Designing a Nanobody Against a Tetratricopeptide Repeat Protein

The target was a bacterial tetratricopeptide repeat protein, possibly one domain of a longer chain. Such repeats are built from paired helices and often serve as docking surfaces for other proteins. The chemical problem was a mixed surface: greasy patches lay beside charged and polar groups, and part of the site was a loop with exposed backbone. A binder had to fill the greasy parts without stranding charge there, and still satisfy the polar groups around them. The binder was a nanobody, a single antibody domain that makes contact mainly through three loops, CDR1 to CDR3. The structures and the effects on binding described here were all computed, best read as reasonable guesses from a prediction model, and nothing was measured.

Target sequence: MYFPFVKAACLLFVLTLSHTPVLLGNGEVRRLLRAEVQLKNAKVYLRTGQPEKGLMLLNRSLAANPDSPESWYTRGLANFKLERHEEACQDWKKACQMEVNWCLGEEYSKAGKFCLSNETGSLE

Starting nanobody: QVQLQESGGGLVQAGGSLRLSCAASGRTFSLYAMGWFRQAPGKEREFVAAINLSSGSTYDADSVKGRFAISRDNAKNTVYLQMNSLKPEDTAVYYCAANGRSRGGSGNYWELYWGQGTQVTVSS

Predicted complex (target, then binder):
Amino acid sequence: MYFPFVKAACLLFVLTLSHTPVLLGNGEVRRLLRAEVQLKNAKVYLRTGQPEKGLMLLNRSLAANPDSPESWYTRGLANFKLERHEEACQDWKKACQMEVNWCLGEEYSKAGKFCLSNETGSLE
Amino acid sequence: QVQLQESGGGLVQAGGSLRLSCAASGRTFSLYAMGWFRQAPGKEREFVAAINLSSGSTYDADSVKGRFAISRDNAKNTVYLQMNSLKPEDTAVYYCAANGRSRGGSGNYWELYWGQGTQVTVSS
Repeated sequence: MYFPFVKAACLLFVLTLSHTPVLLGNGEVRRLLRAEVQLKNAKVYLRTGQPEKGLMLLNRSLAANPDSPESWYTRGLANFKLERHEEACQDWKKACQMEVNWCLGEEYSKAGKFCLSNETGSLE
Repeated sequence: QVQLQESGGGLVQAGGSLRLSCAASGRTFSLYAMGWFRQAPGKEREFVAAINLSSGSTYDADSVKGRFAISRDNAKNTVYLQMNSLKPEDTAVYYCAANGRSRGGSGNYWELYWGQGTQVTVSS
């Protein structure tokens, strides 16, 4: 334990200096923010029965940030609502591969009859 | 057909621990992922934790991170949820879920299976 006066002063000074943002490139920050907004707006379009508009935004969102399992999962839902079942399954499988919580999505389960596995054979 | 059976729920004092188990059984099946959800009275069901049964990768919800740990016993197709430092807000029915397939249907397709739930009550 370091002495309280120096610790408190260093903590305040470090906290003040550490509130200086880590500079990401302005283009990268703008790209990631755009992807997040597009995902949020796409979810609204899906909830309001406009899956074509949702899909368009999700394509843009994934082009800007492909490292978002939620965006892949949400595009799966958009594709499923558009009856594009193979595309939906590919998107959901991608999300599941990225983060295991997405393997347990209710929409993915409902589409199980349309998400045929290429891995036929001995299930033992 | 895959059946999921939860056990290990009960009444525990705040700060205490419980270990939930979920055993999968059926004729012939393959599970890709297993996890836990919970539902408190008057609330929507929420994700708790998941494990990829092939890779062992896990994902914990922010609300339980550092307190709960999911693990597996692949020899028995059983997963466990170790719940430590329990709080009254952890009180809920806990449901096991699995994503997988079985030979019982025509074709190979992925499904989500649910257990019946086990009650966890944390008293203050």

Residues were numbered sequentially along each chain, not by an antibody scheme. In the starting model, binder residues Ala50 and Asn52 (CDR2) lay against target Val100, and Tyr59 (CDR2) against target Glu99 and Asn101. Tyr32 and Ala33 (CDR1) met target Cys96 and Cys103. In CDR3, Leu112 covered target Leu104 and Ser109, while Tyr109 sat on target Gly112, Lys113 and Leu116. This was the first "current lead", against which each mutant was compared.

1. The first mutant carried p.Tyr59Asn + p.Ala98Ile + p.Glu111Gln. These changes left what was predicted to be a much weaker binder, and the current lead stayed. Tyr59 had packed on target Glu99 and Asn101, while Ala98 and Glu111 had only grazed Leu104 and Ser109. The model could not settle on a placement for the mutant, so no new contacts could be read. Asn is smaller than Tyr and has no ring, which may have left the CDR2 edge poorly filled.

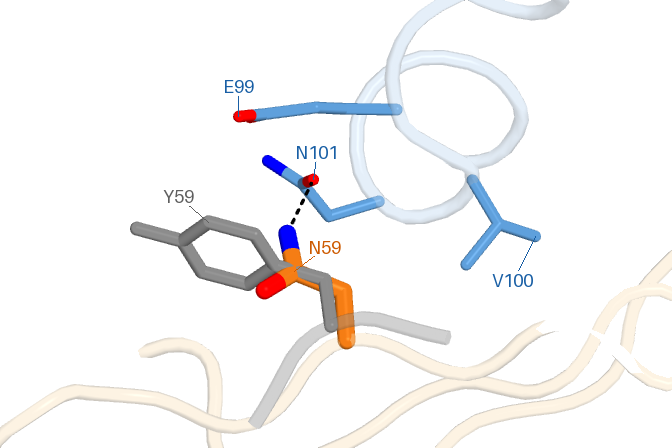
p.Tyr59Asn in close-up, with the old side chain gray, the new one orange, and target residues Glu99, Val100 and Asn101 blue. Only one of the repeated predictions is pictured each time, with dashes for its possible hydrogen bonds; the text goes by what most predictions agree on, which may be fewer bonds.

2. The next mutant combined p.Ala50Ile + p.Tyr109Lys. For this variant, the predicted strength of binding shrank greatly, and the lead was kept. Ala50 had rested on target Val100, and Tyr109 on target Gly112, Lys113 and Leu116. Again no reliable placement emerged. Lys109 would have brought a positive charge towards target Lys113, a likely source of repulsion.

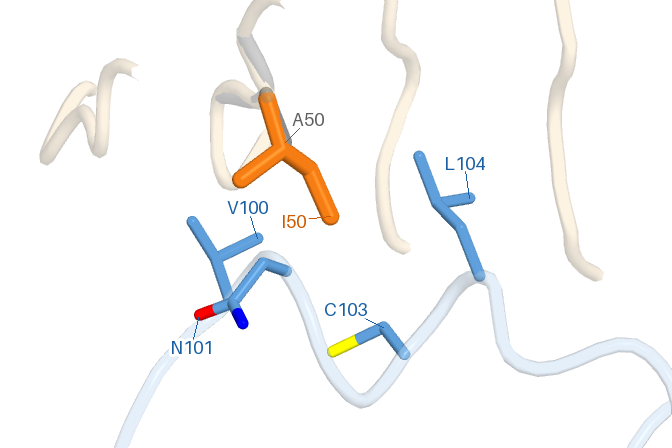
p.Ala50Ile laid onto the earlier design's pose, near target Val100, Asn101, Cys103 and Leu104.

3. This mutant carried p.Ala50Leu + p.Ile51Met + p.Arg101Phe. It was predicted to be a far weaker binder than the current lead, which did not change. Ala50 had packed on target Val100, its neighbor Ile51 had only brushed the same residue, and Arg101 in CDR3 had lain along target Leu123. The mutant's position was too uncertain to give contacts. Leu is much bulkier than Ala, and there may have been little room for it beside Val100.

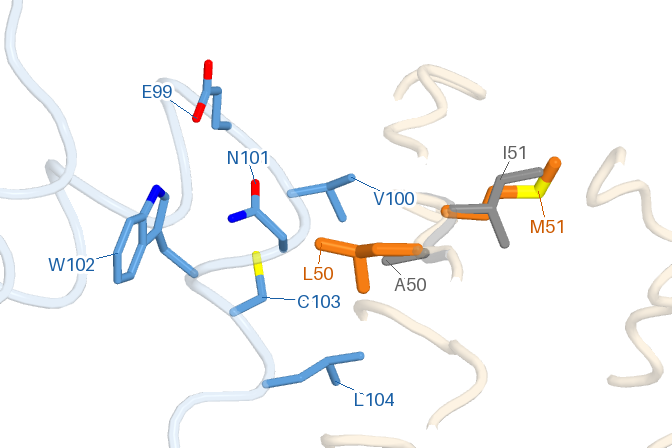
p.Ala50Leu and p.Ile51Met laid onto the earlier design's pose, near target Val100, Asn101 and Leu104.

4. Here the changes were p.Tyr32Phe + p.Leu112Asp. According to the structural model, they sharply decreased binding to the target, so the lead stood. Tyr32 had packed on target Cys96 and Cys103, and Leu112 on target Leu104 and Ser109. The mutant had no dependable pose. Phe differs from Tyr only by a hydroxyl, whereas Asp put a negative charge where a greasy side chain had met Leu104, which may have been the costlier change.

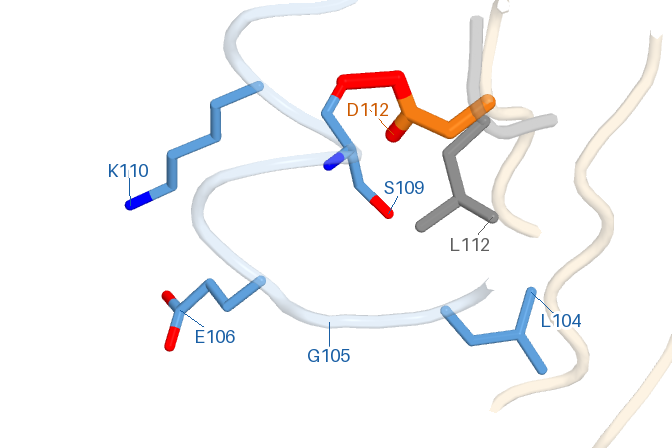
p.Leu112Asp in close-up, with target Leu104, Ser109 and Lys110 among the residues drawn.

5. The mutant p.Ala50Thr + p.Asn108Leu followed. It was thought to leave the binder much less able to bind the target, and it was not carried forward. Ala50 had touched target Val100, while Asn108 had joined target Ser117 by a hydrogen bond between the two backbones. The predicted complex was not trustworthy enough to show what replaced them. Since that bond did not use the Asn side chain, the old contacts alone do not explain the size of the drop.

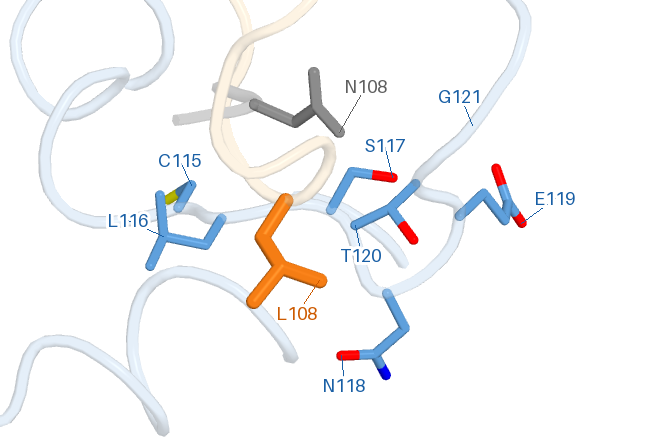
p.Asn108Leu laid onto the earlier design's pose, near target Cys115, Leu116, Ser117 and Asn118.

6. Next came p.Asn52Leu + p.Arg103Tyr. Given these changes, the binder would likely bind the target far worse, and the lead was retained. Asn52 had packed on target Val100, and Arg103 had made only slight contact with target Leu123 and Glu124. The new placement was unresolved. A greasy Leu beside Val100 looks reasonable on paper, so the contacts offer no clear reason for the loss.

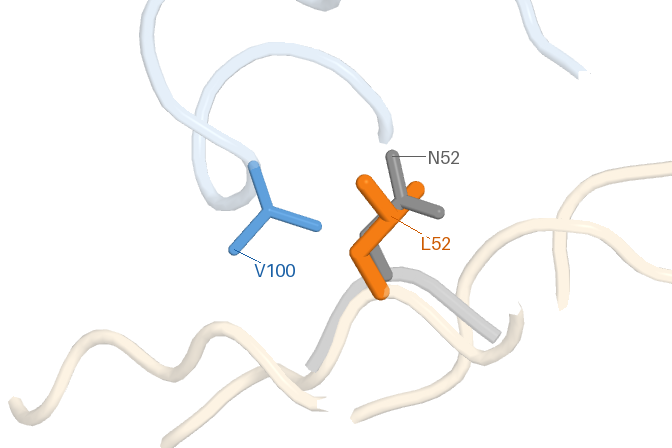
p.Asn52Leu in close-up, near target Val100.

7. This mutant carried p.Ser30Leu + p.Ser57Tyr + p.Arg101Leu. The changes left a binder predicted to be weaker, and the lead remained in place. This time the pose could be read. Leu30 gained a firm contact with target Leu123, which Ser30 had only skimmed, and Tyr57 touched Val100 as lightly as Ser57 had. Leu101, however, made only loose contact with target Ser117, Glu119 and Leu123, and Thr28 let go of Leu123. The one new greasy contact may not have repaid those losses.

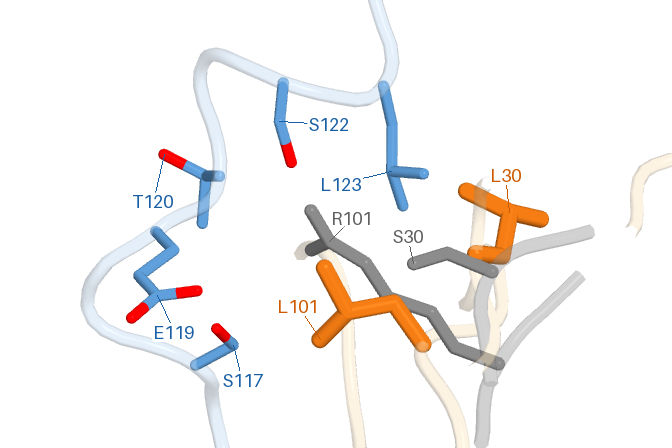
p.Arg101Leu and p.Ser30Leu in close-up, with target Ser117, Glu119 and Leu123 among the residues drawn.

8. The changes were p.Tyr59Gly + p.Trp110Pro + p.Leu112Ile. For this variant, the predicted strength of binding fell steeply, and the lead was unchanged. Tyr59 had packed on target Glu99 and Asn101, Trp110 on target Ser117, and Leu112 on target Leu104 and Ser109. No stable arrangement was found for the mutant. Gly has no side chain to replace Tyr59's contacts, which may have contributed.

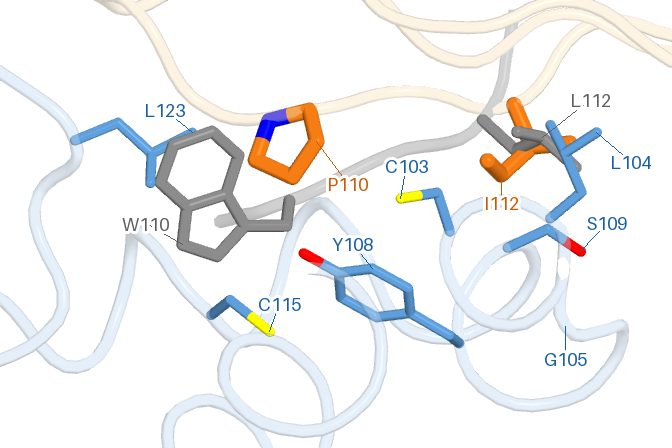
p.Trp110Pro and p.Leu112Ile in close-up, with target Leu104, Ser109 and Cys115 among the residues drawn.

9. This mutant joined p.Tyr32Thr + p.Gly35Leu + p.Tyr109Arg. It was predicted to be a much weaker binder than the current lead, which was kept. Tyr32 had packed on target Cys96 and Cys103, Gly35 had lain close to target Leu104, and Tyr109 had covered Gly112, Lys113 and Leu116. The model gave no firm placement. As with Lys at this position, Arg109 would have faced the like charge of target Lys113.

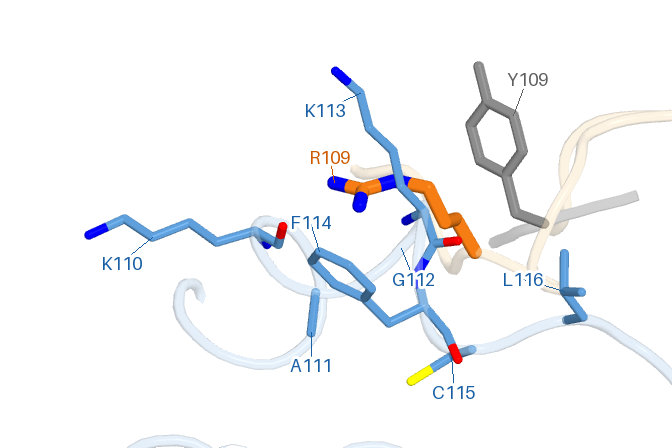
p.Tyr109Arg laid onto the earlier design's pose, near target Gly112, Lys113 and Leu116.

10. Next were p.Tyr59Leu + p.Asn108Phe + p.Tyr109Gln. According to the structural model, they greatly decreased binding to the target, and the lead held. Leu59 kept both of Tyr59's partners, Glu99 and Asn101. Phe108 gave up the backbone bond to Ser117 and packed on target Leu116, while Gln109 kept only Lys113. Tyr32 gained Leu123 and Trp110 gained Gly112, but Thr28 and Arg101 both lost Leu123. The narrower hold at 109 may have hurt, since Gln lacks the broad ring of Tyr.

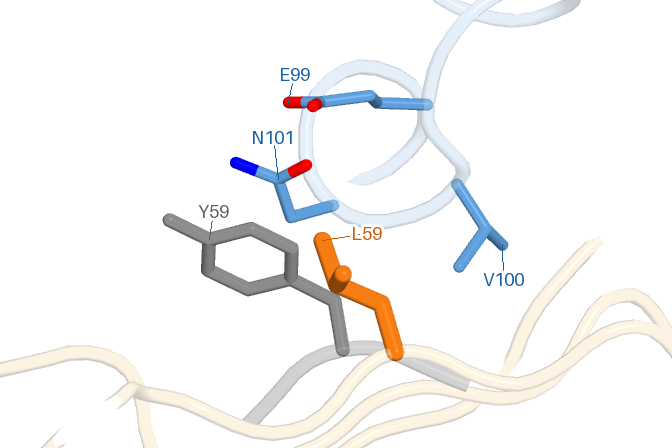
p.Tyr59Leu in close-up, near target Glu99, Val100 and Asn101.

11. This mutant carried p.Asn99Arg + p.Arg101Lys. It was thought to leave the binder about as able to bind the target, so the lead was not replaced. Like Asn99, the Arg99 side chain hydrogen-bonded to the backbone of target Cys103, and it also packed on target Tyr108. Lys101 moved from Leu123 to Ser117, Trp110 gained Cys115, and Thr28 lost Leu123. The gains and losses may simply have balanced.

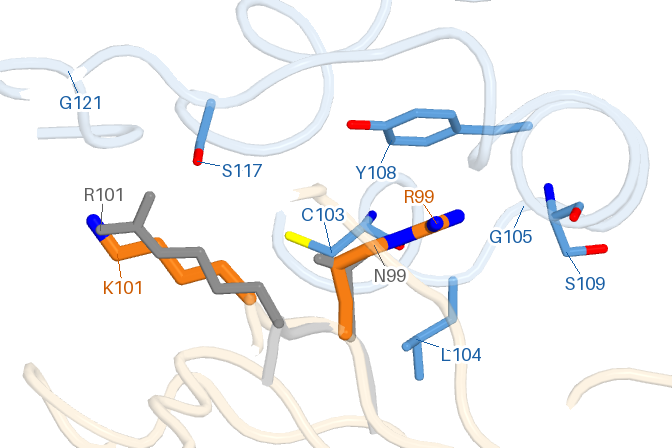
p.Asn99Arg and p.Arg101Lys in close-up, with target Cys103, Tyr108 and Ser117 among the residues drawn.

12. The changes were p.Tyr32Gly + p.Ala98Lys. With them, the binder would likely bind the target worse, and the lead stayed. Tyr32 had packed on target Cys96 and Cys103, whereas Gly32 held no lasting contact. Lys98 stayed only lightly against target Leu104, as Ala98 had been, and the whole binder shifted. Removing the side chain at 32 may have left a gap in CDR1's contact.

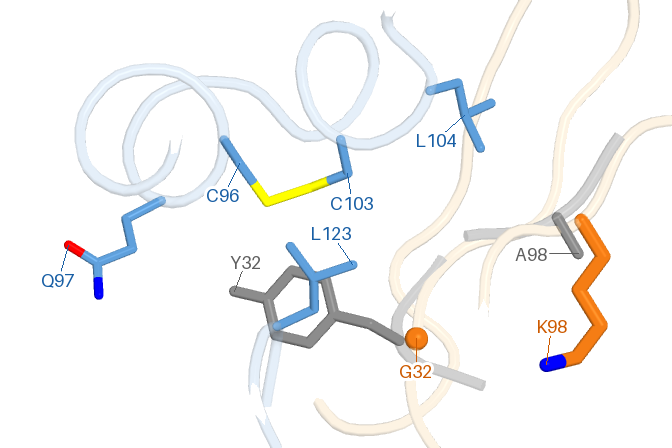
p.Tyr32Gly and p.Ala98Lys in close-up, with target Cys96, Cys103 and Leu104 among the residues drawn.

13. This mutant combined p.Tyr32Ile + p.Asn99Arg + p.Trp110Arg. The changes left a binder predicted to be stronger, and it became the current lead. Ile32 only lightly touched Cys96 and Cys103. Arg99 again bonded to the backbone of Cys103 and packed on Tyr108, and Arg110 moved from Ser117 to Leu116. The binder shifted, and new hydrogen bonds ran from Ser102 to target Glu119, from the Gly107 backbone to Lys93, and from Asn108 to Glu86. Thr28 and Arg101 lost Leu123, and Tyr109 left Lys113. The added polar links may have outweighed these losses, but no single change can take the credit.

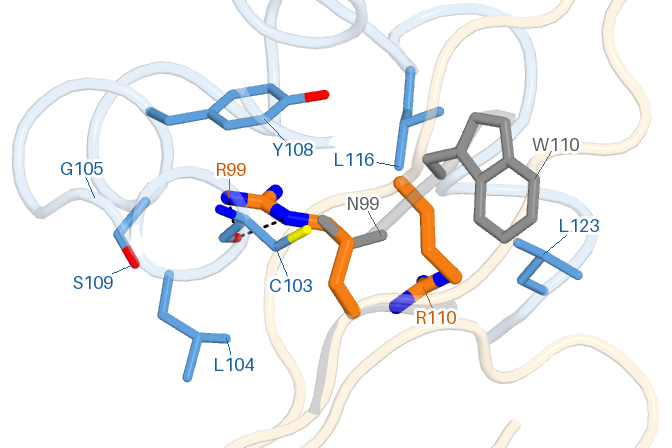
p.Asn99Arg and p.Trp110Arg, with the old binder laid onto the new pose, near target Cys103, Tyr108 and Leu116.

14. Built on the new lead, this mutant carried p.Ser102Phe + p.Ser106Asp. For this variant, the predicted strength of binding dropped greatly, and the lead was kept. Ser102 had hydrogen-bonded to target Glu119, but Phe102 packed on Leu116 and Glu119 instead. Ser106 had sat loosely by target Gln90, and Asp106 came close to Glu119. Tyr109 gained Tyr108 but lost its hydrogen bond to Gln97. Two negative charges near each other, Asp106 and Glu119, probably repelled.

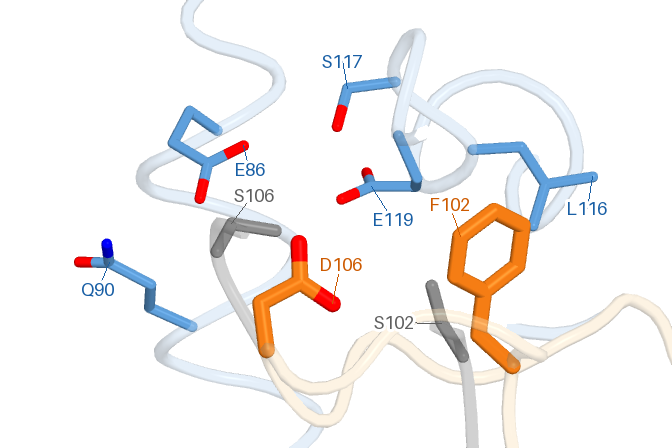
p.Ser102Phe and p.Ser106Asp in close-up, with target Gln90, Leu116 and Glu119 among the residues drawn.

15. Next came p.Ser102Arg + p.Tyr109Ile. This mutant was predicted to be a far weaker binder than the current lead, which stood. Arg102 swapped the bond to Glu119 for packing on Leu116. Tyr109 had packed on target Lys93 and Cys96 and bonded to Gln97, but Ile109 held nothing steadily. The pose moved: Arg45 formed a salt bridge with target Glu106 and Arg99 bonded to Ser109, while Gly107 lost Lys93 and Asn108 lost Glu86 and the Cys115 backbone. Ile cannot hydrogen-bond through its side chain, which may partly explain the loss at 109.

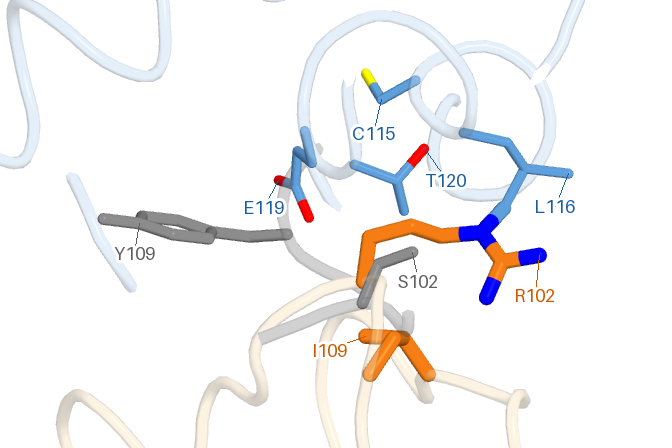
p.Tyr109Ile and p.Ser102Arg, with the old binder laid onto the new pose, near target Leu116 and Glu119.

16. The changes here were p.Ala50Ser + p.Thr58Phe + p.Tyr109His. According to the structural model, they strongly decreased binding to the target, and the lead did not change. Ala50 had packed on target Val100, Thr58 had just reached it, and Tyr109 had held Lys93, Cys96 and Gln97. The mutant could not be placed with confidence. His keeps a polar ring but is smaller than Tyr, so it may have filled the spot less well.

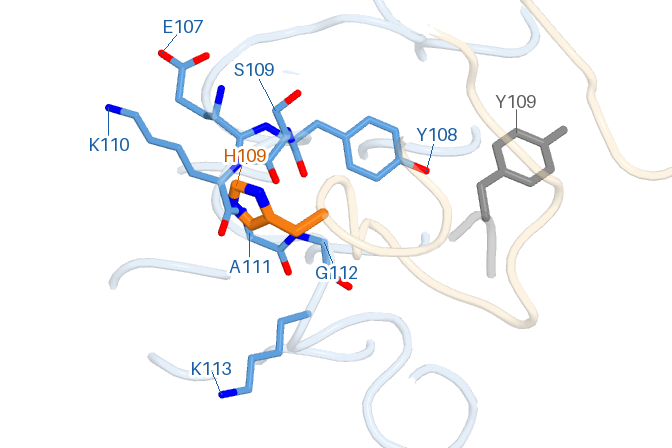
p.Tyr109His laid onto the earlier design's pose, with target Tyr108, Gly112 and Lys113 among the residues drawn.

17. This mutant carried p.Ala33Val + p.Arg99Tyr + p.Asn108Thr. It was thought to leave the binder much less able to bind the target, and the lead was retained. Ala33 had packed on target Cys103. Arg99 had bonded to the Cys103 backbone and packed on Tyr108, and Asn108 had bonded to Glu86, Gln90 and the Cys115 backbone. No clear pose replaced these. Thr lacks the amide group of Asn, so it may not have kept all of those bonds.

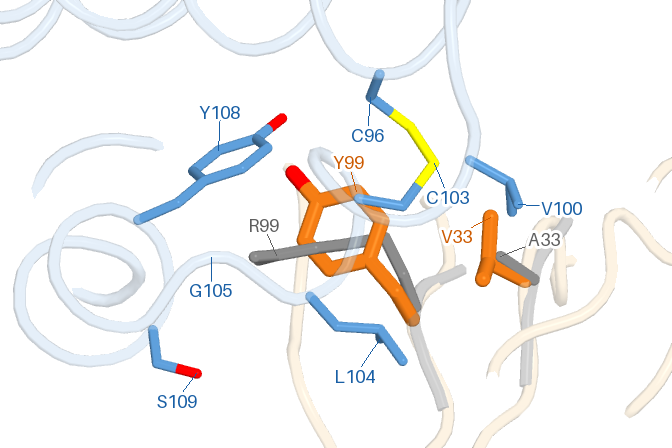
p.Arg99Tyr and p.Ala33Val laid onto the earlier design's pose, with target Cys103, Leu104 and Tyr108 among the residues drawn.

18. The mutant here was p.Arg103Pro + p.Leu112Tyr. Given these changes, the binder would likely bind the target better, and it became the current lead. Arg103 had barely met target Glu119, and Pro103 barely met Asn118. Leu112 had packed on Ser109, whereas Tyr112 packed on both Leu104 and Ser109 and its side chain bonded to the Leu104 backbone. Arg99 gained packing on Cys103 and a bond to the Tyr108 backbone, while Glu111 lost Gly112. Tyr pairs a greasy ring with a polar hydroxyl, which may suit this spot, though the two changes were not separated.

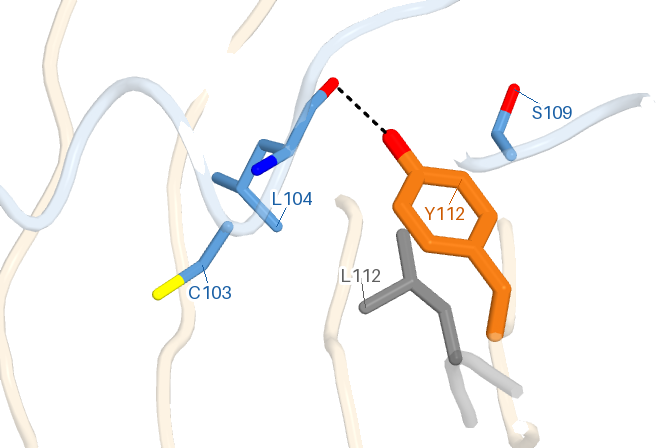
p.Leu112Tyr in close-up, near target Cys103, Leu104 and Ser109.

The last lead was the best design overall, predicted to bind better than the starting nanobody. It differed from the start by p.Tyr32Ile + p.Asn99Arg + p.Arg103Pro + p.Trp110Arg + p.Leu112Tyr.

Final nanobody: QVQLQESGGGLVQAGGSLRLSCAASGRTFSLIAMGWFRQAPGKEREFVAAINLSSGSTYDADSVKGRFAISRDNAKNTVYLQMNSLKPEDTAVYYCAARGRSPGGSGNYREYYWGQGTQVTVSS

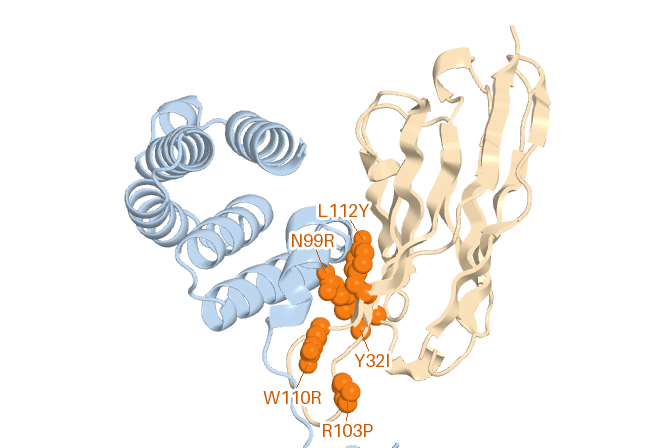
The whole final complex, with the target pale blue, the binder pale orange, and the side chains that differ from the start shown as orange spheres.

What this target wants from a binder, as far as the predictions go, is a snug CDR2 and a CDR3 rich in hydrogen bonds. At position 50, beside target Val100, they favor small Ala: Ile, Leu, Thr and Ser all appeared in much weaker mutants, though always with other changes. At 59, they favor Tyr against target Glu99 and Asn101. Asn, Gly and Leu all came in poor combinations, even though Leu kept the contacts.

CDR3 carried most of the polar work. At 109, the predictions favor Tyr, which in the final model packed on target Lys93, Cys96 and Gln97 and bonded to Gln97. Lys, Arg, Gln, Ile and His all accompanied large losses. At 108, they favor Asn, which bonded to target Glu86 and Gln90, over Leu, Phe or Thr. At 99, a long, positively charged Arg that can reach the backbone of target Cys103 and Tyr108 looks useful, but it was neutral in one pairing and so is not enough by itself. At 112, a side chain both greasy and polar, such as Tyr, is favored beside target Leu104 and Ser109, while Asp and Ile came in weak mutants. Arg110 belongs to both improved designs, but its own share is unknown.

The predictions advise against negative charge near target Glu119, positive charge near target Lys113, and extra bulk beside Val100. Position 32 remains open: Ile was tolerated in a better design, while Phe, Thr and Gly were seen only in weaker ones. Because changes were nearly always tested together, each lesson is best treated as a hypothesis to test one residue at a time.